# Fitting a minibinder to an arginine-rich endonuclease surface

Arginine is an awkward residue to bind: its tip is charged, but its long stem is greasy. This site on a Uri superfamily endonuclease from Cohaesibacter presented several arginines alongside a tryptophan, so an 87-residue minibinder had to accommodate both charge and nonpolar surface. All complexes here were modeled, and all binding outcomes were predicted rather than measured.

Target: MPQSHILAHKPLAAALEALPVPVFKGNRRALVKCPNAGGVYLVAMILPRRTKILRPTPAILPPGLYVYVGSAHGPGGLRARLARHLAKEKSVRWHVDQLTIRASSLHVWAWLDGSECALAAHLASQDAFSIPQPGFGSSDCTSCESHLFMSPLG

Starting binder: MEGLSGRERLDAFFDRYGFSPREQRRAYRAVRRAIRDPDIGEDAIYREFGEIFLAARARNPEEMDADVFIEFMELIDAVMIEFARQQ

In silico complex, binder last:
């Protein structure tokens, strides 16, 4: 699946237009341009097939566009964290690893400012996005139902 | 480095960039802790290994940039996979 499939998704484009201009957007090949600084990010993924997950709760995720919200702090900042999310080979350790290892395509957007929870609330406010799995990536957040969102491909 | 285990590759990385024996032991303890406790979050993992990396970087700052840290975390992942398979 080409990267243009994510970028052609109109509800995602609309959600992104309401946000500030990202300091970085792209895929794995563009990561050298991503700043080595702290910030927040979106990881968009195409799941082309039903995808079984075990955590936070066992479920089968339908095919679709998935968007994960996260933040990066510490050494390497956004570049190091996004390099991990975009990597093909890695341990399945965090909730989102179950998805990124199975995704047919990945694209990320990053900002130096903002909060992970504010970004999640923004996606939750978009009518085209729903929460497929409560508690996904949000165990430390008291105000967010989930940091994973889903929209049908069409 | 073709054919090397994850541990052998990480040990070679430690030698190349001058990690102290204490830093290497701290890294392996953190790997084993992370395997035992899958609930440790992304920021906590990156903070722990980041502190280890920065301690070594203090002695070799011009060679240890963000791309070297990315390599470090990739090797940590490889060791986690290898060690978890042994359990």
């Amino acid at each position: 699946m080409p990267q243009s499939h994510i970028l052609a998704h109109k509800p995602l484009a609309a959600a992104l237009e309401a946000l500030p201009v990202p300091v970085f957007k792209g895929n794995r090949r563009a990561l050298v341009k991503c700043p080595n600084a702290g910030g927040v990010y979106l990881v968009a993924m195409i799941l082309p097939r039903r995808t079984k997950i075990l955590r936070p709760t066992p479920a089968i995720l339908p095919p679709g566009l998935y968007v994960y919200v996260g933040s990066a702090h510490g050494p390497g900042g956004l570049r190091a964290r996004l390099a991990r999310h975009l990597a093909k080979e890695k341990s399945v350790r965090w909730h989102v690893d179950q998805l990124t290892i199975r995704a047919s395509s990945l694209h990320v957007w990053a900002w130096l400012d903002g909060s992970e929870c504010a970004l999640a609330a923004h996606l939750a406010s978009q009518d085209a996005f729903s929460i497929p799995q409560p508690g996904f990536g949000s165990s430390d957040c008291t105000s967010c139902e989930s940091h994973l969102f889903m929209s049908p491909l069409g | 480095m073709e054919g090397l285990s994850g541990r052998e590759r990480l040990d070679a990385f430690f030698d190349r960039y001058g990690f102290s024996p204490r830093e290497q032991r701290r890294a392996y303890r953190a790997v084993r802790r992370a395997i035992r406790d899958p609930d440790i979050g992304e920021d906590a993992i990156y903070r722990e290994f980041g502190e280890i990396f920065l301690a070594a970087r203090a002695r070799n700052p011009e060679e240890m940039d963000a791309d070297v840290f990315i390599e470090f975390m990739e090797l940590i992942d490889a060791v986690m996979i290898e060690f978890a398979r042994q359990q």

Each design was built on the baseline, the best binder up to that point. Substitutions always refer to the binder.

## I to L at position 35, D to N at position 77

I35, in helix 2, had no steady target contact. D77, in helix 4, salt-bridged target R84, hydrogen-bonded to S91 and packed against K90. Per the model, binding moved downward. L35 grazed target S91, while N77 hydrogen-bonded to the E89 backbone but lost the bridge. Neither substitution could be blamed alone.

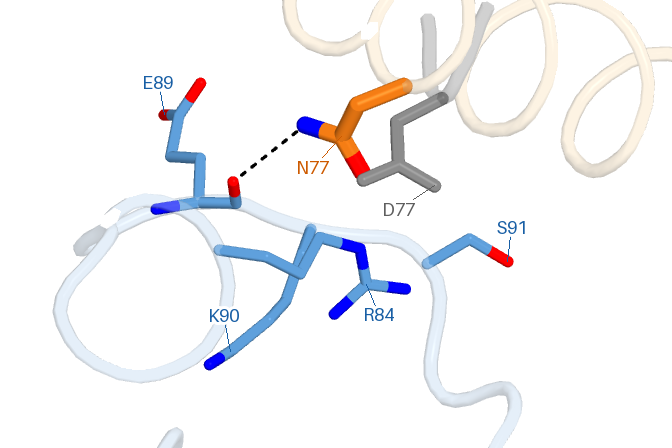
D to N at position 77 beside target R84, E89, K90 and S91, with the old side chain gray, the new one orange and target residues blue. Here and below, any dashes link polar atoms that lie close in one sampled model; a bond that most other predictions lack is treated as absent in the text.

## I to V at position 70

I70, in helix 4, rested against target R79, A80 and A83. The variant was predicted to bind on par with the baseline. Valine let go of R79 but kept the alanines, apparently enough here.

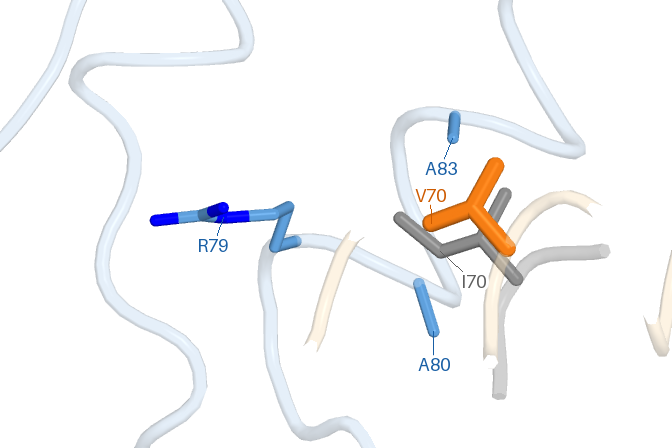
I to V at position 70, with target R79, A80 and A83.

## Y to F at position 46

Y46, in helix 3, packed against target A80, R81 and W94. The model expected improved binding, and this became the baseline. F46 kept those partners and added R84. Shedding the hydroxyl probably let the ring settle among the arginine stems.

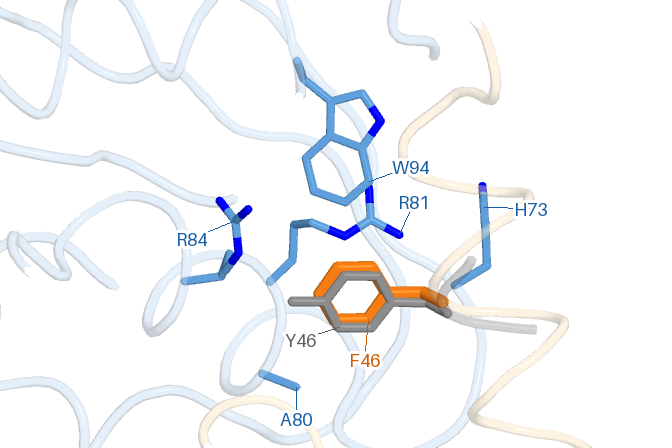
Y to F at position 46, with target A80, R81, R84 and W94.

## M to V at position 64

M64, in a loop, had no consistent target partner. Predicted binding was unaffected. V64 only brushed target N36, suggesting a peripheral position.

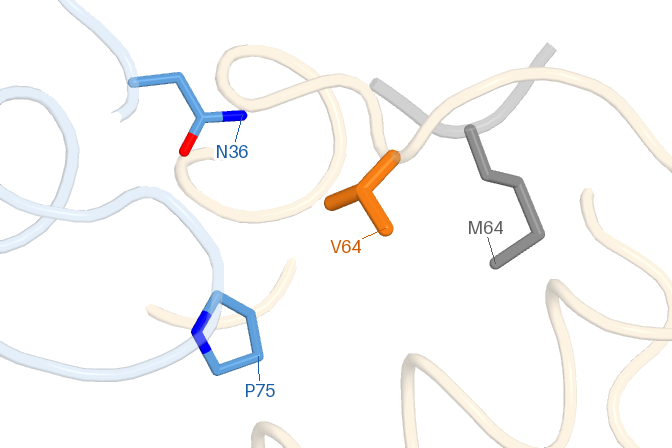
M to V at position 64 near target N36 and P75, with the old binder overlaid on the new pose.

## I to M at position 70

The baseline's I70 lay against target R79, A80 and A83. Modeled binding went down. Methionine lost A83, and binder E74 lost a salt bridge to target R28. A flexible chain may have suited this patch less than a compact, branched one.

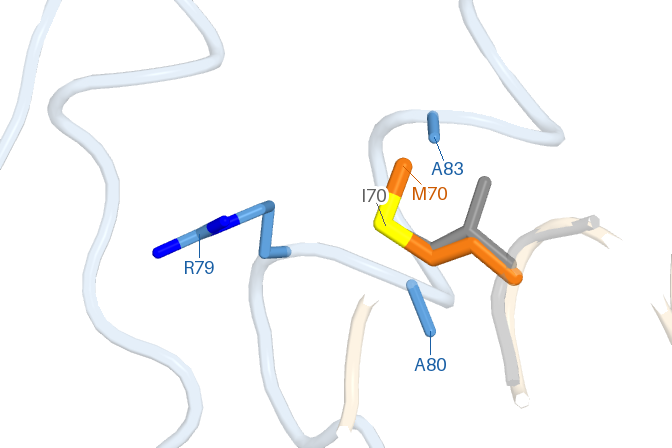
I to M at position 70, with target R79, A80 and A83.

## L to F at position 54, D to S at position 77

L54, in helix 3, touched target P75, while D77 engaged R84, K90 and S91. Weaker binding than the baseline's was predicted. F54 stayed on P75, but S77 scarcely reached its neighbors. That retreat was a plausible cause, though neither substitution was tested alone.

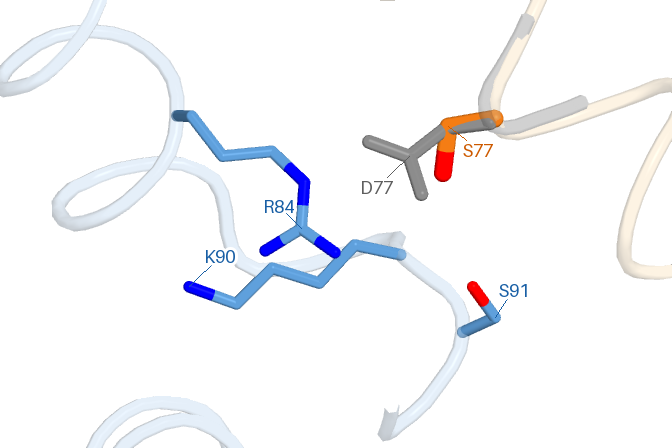
D to S at position 77, with target R84, K90 and S91.

## F to Y at position 46, D to F at position 77

F46 contacted target A80, R81, R84 and W94, and D77 bridged to R84. The model expected essentially unaltered binding. Y46 gave up R84, while F77 packed on R84 and W94. Aromatic packing may have offset both the lost bridge and the restored hydroxyl.

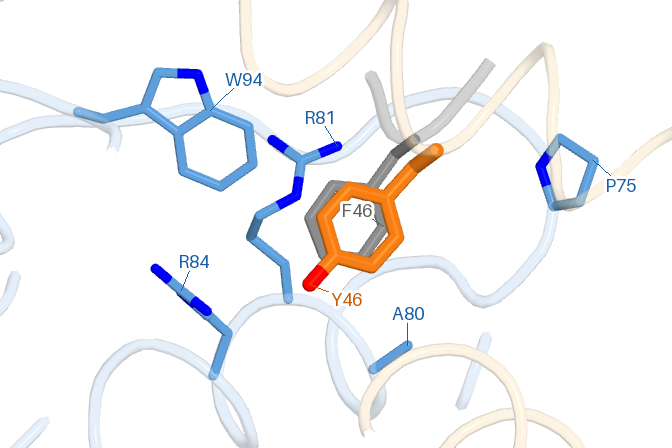
F to Y at position 46, with target A80, R81, R84 and W94.

## E to K at position 42

E42, in helix 3, salt-bridged target R81, hydrogen-bonded to Y68 and H85, and lay against W94. Predicted binding suffered badly. K42 only skimmed target W94 and D140, and binder I40 and I45 lost their hold on W94. A positive charge was probably unwelcome beside R81.

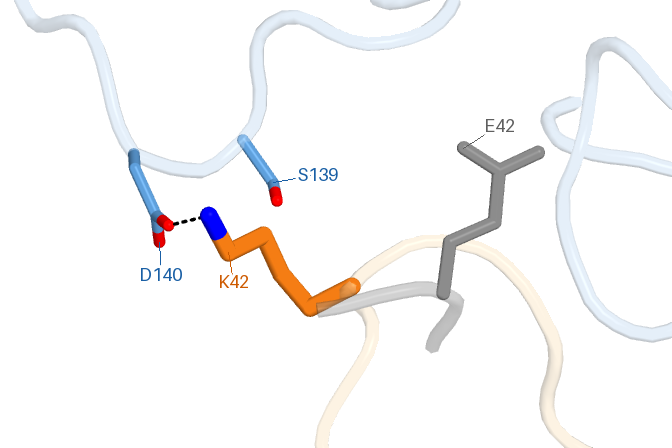
E to K at position 42 near target S139 and D140, with the old binder overlaid on the new pose.

## P to Y at position 38

P38, in a loop, lightly touched target R55 and R93. Modeled binding moved neither up nor down. Y38 packed on R55 and made a backbone hydrogen bond to R93, but binder I45 slipped off R93, perhaps canceling the gain.

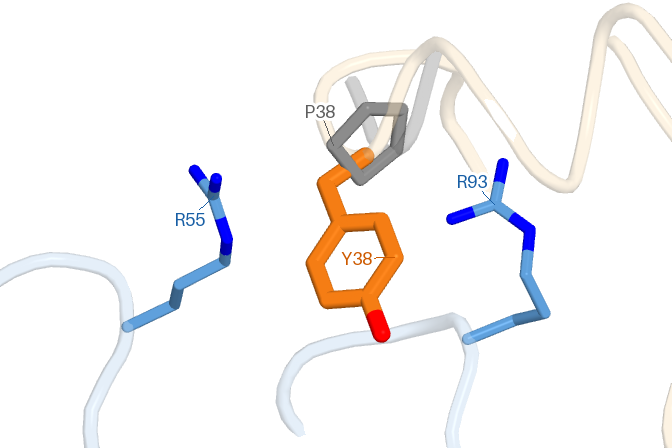
P to Y at position 38, with target R55 and R93.

## I to L at position 70

I70 spanned target R79, A80 and A83. The variant was expected to bind more weakly than the baseline. Leucine retained only A80, and binder E74 again lost target R28. Branching next to the backbone, shared by isoleucine and valine, seemed to matter more than size.

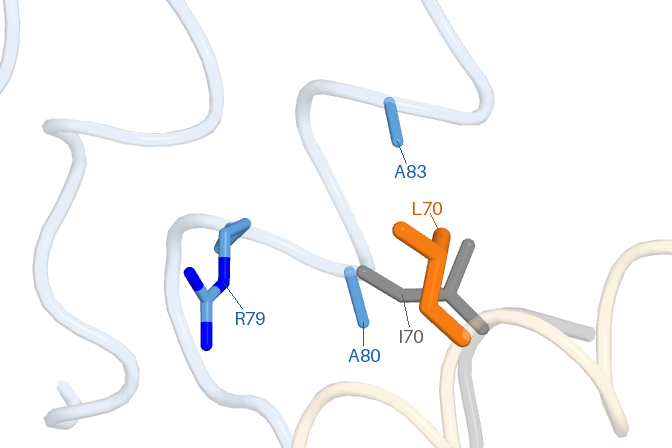
I to L at position 70, with target R79, A80 and A83.

## A to Q at position 34

A34, in helix 2, hydrogen-bonded through its backbone to target R93. The model expected diminished binding. Q34 kept that bond, while binder I40 lost its own to R93. The contacts offered no firm explanation.

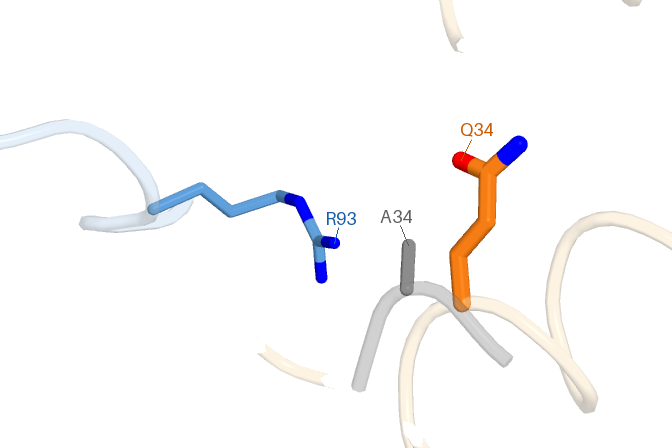
A to Q at position 34, with target R93.

## E to M at position 42

E42 made polar contacts with target Y68, R81 and H85 and packed on W94. Predicted binding improved, and the substitution joined F46 in the baseline. M42 packed against R81, H85 and W94. This largely aromatic pocket probably favored a long nonpolar chain over a charge that had to shed water.

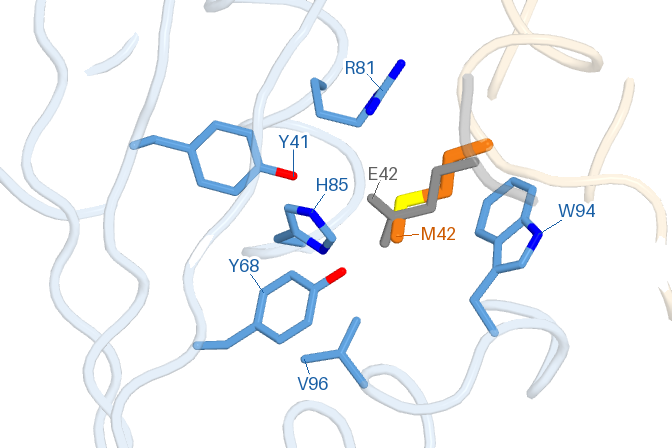
E to M at position 42, with target Y68, R81, H85 and W94.

## M to T at position 42

M42 nestled among target R81, H85 and W94. Per the model, binding fell sharply. T42 packed on and hydrogen-bonded to W94 but lost R81 and H85, so it was likely too short to fill the pocket.

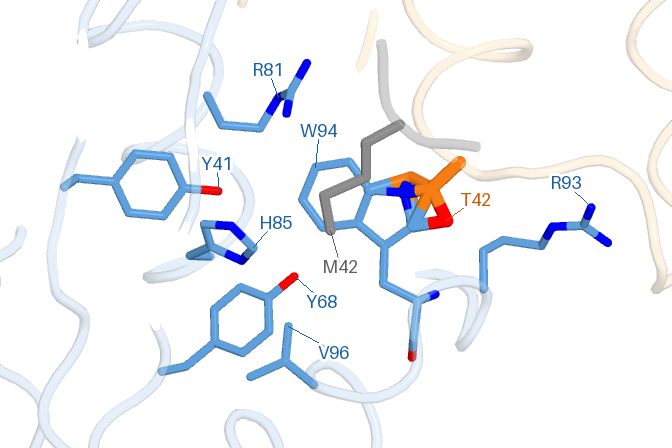
M to T at position 42, with target R81, H85 and W94.

## I to V at position 70, M to A at position 80

I70 sat on target R79, A80 and A83, while binder M80, also in helix 4, had no stable contact. Far weaker binding than the baseline's was predicted. V70 held only target A80, the new alanine grazed S91, and binder A34, D37 and I40 lost their backbone bonds to R93. Valine had been neutral earlier, so the alanine, the pairing or the changed baseline could have been responsible.

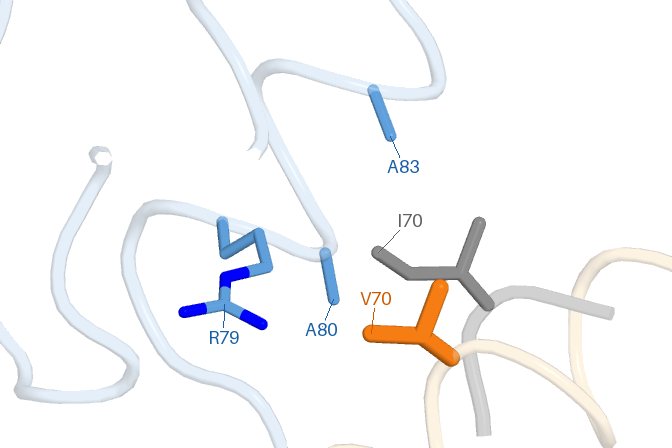
I to V at position 70, with target R79, A80 and A83.

## I to E at position 45, M to A at position 80

I45, in helix 3, packed against target R93 and W94, and M80 had no lasting partner. The model expected improved binding, and both substitutions were kept. E45 salt-bridged R93 and hydrogen-bonded to W94 while still packing against it; the alanine only brushed S91 and R93. The backbone bonds to R93 vanished here too. Glutamate may have compensated, although its effect was not isolated.

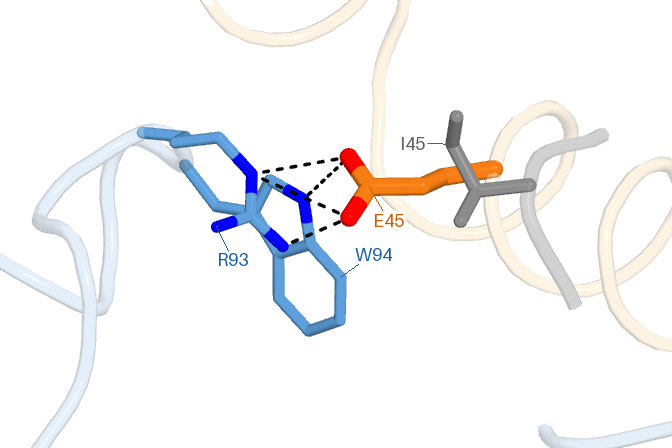
I to E at position 45, with target R93 and W94.

## The resulting binder

The best design carried M42, E45, F46 and A80. It was predicted to bind far better than the starting binder, with a confidently modeled interface.

Final binder: MEGLSGRERLDAFFDRYGFSPREQRRAYRAVRRAIRDPDIGMDAEFREFGEIFLAARARNPEEMDADVFIEFMELIDAVAIEFARQQ

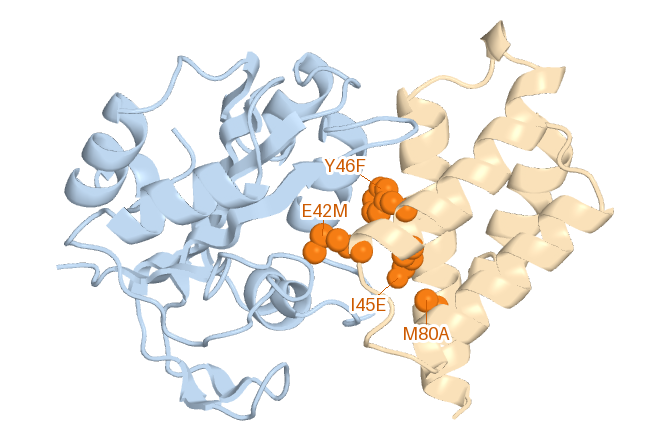
The final complex, with the target pale blue, the binder pale orange and side chains differing from the start as orange spheres.

## What this target wants

The predictions favored a nonpolar core around target W94 and the arginine stems. At binder position 42, that meant a long, uncharged side chain, with lysine and threonine to be avoided. Position 46 preferred phenylalanine to tyrosine. Position 70 was safest as isoleucine: valine was tolerated alone but not when paired with alanine at position 80, and leucine and methionine fared worse. Binder F53, L54 and F69 covered target P75.

Around that core, the favored design met arginines with acids: binder D39 paired with target R55, D43 with R81, D67 with R79, E45 with R93, and D77 with R84 and R93. Designs with asparagine or serine at position 77 lost ground while one with phenylalanine held level, so either charge or broad packing may serve there, though each came with a second substitution. The models also favored alanine over glutamine at position 34, and were indifferent to the substitutions tried at positions 38 and 64.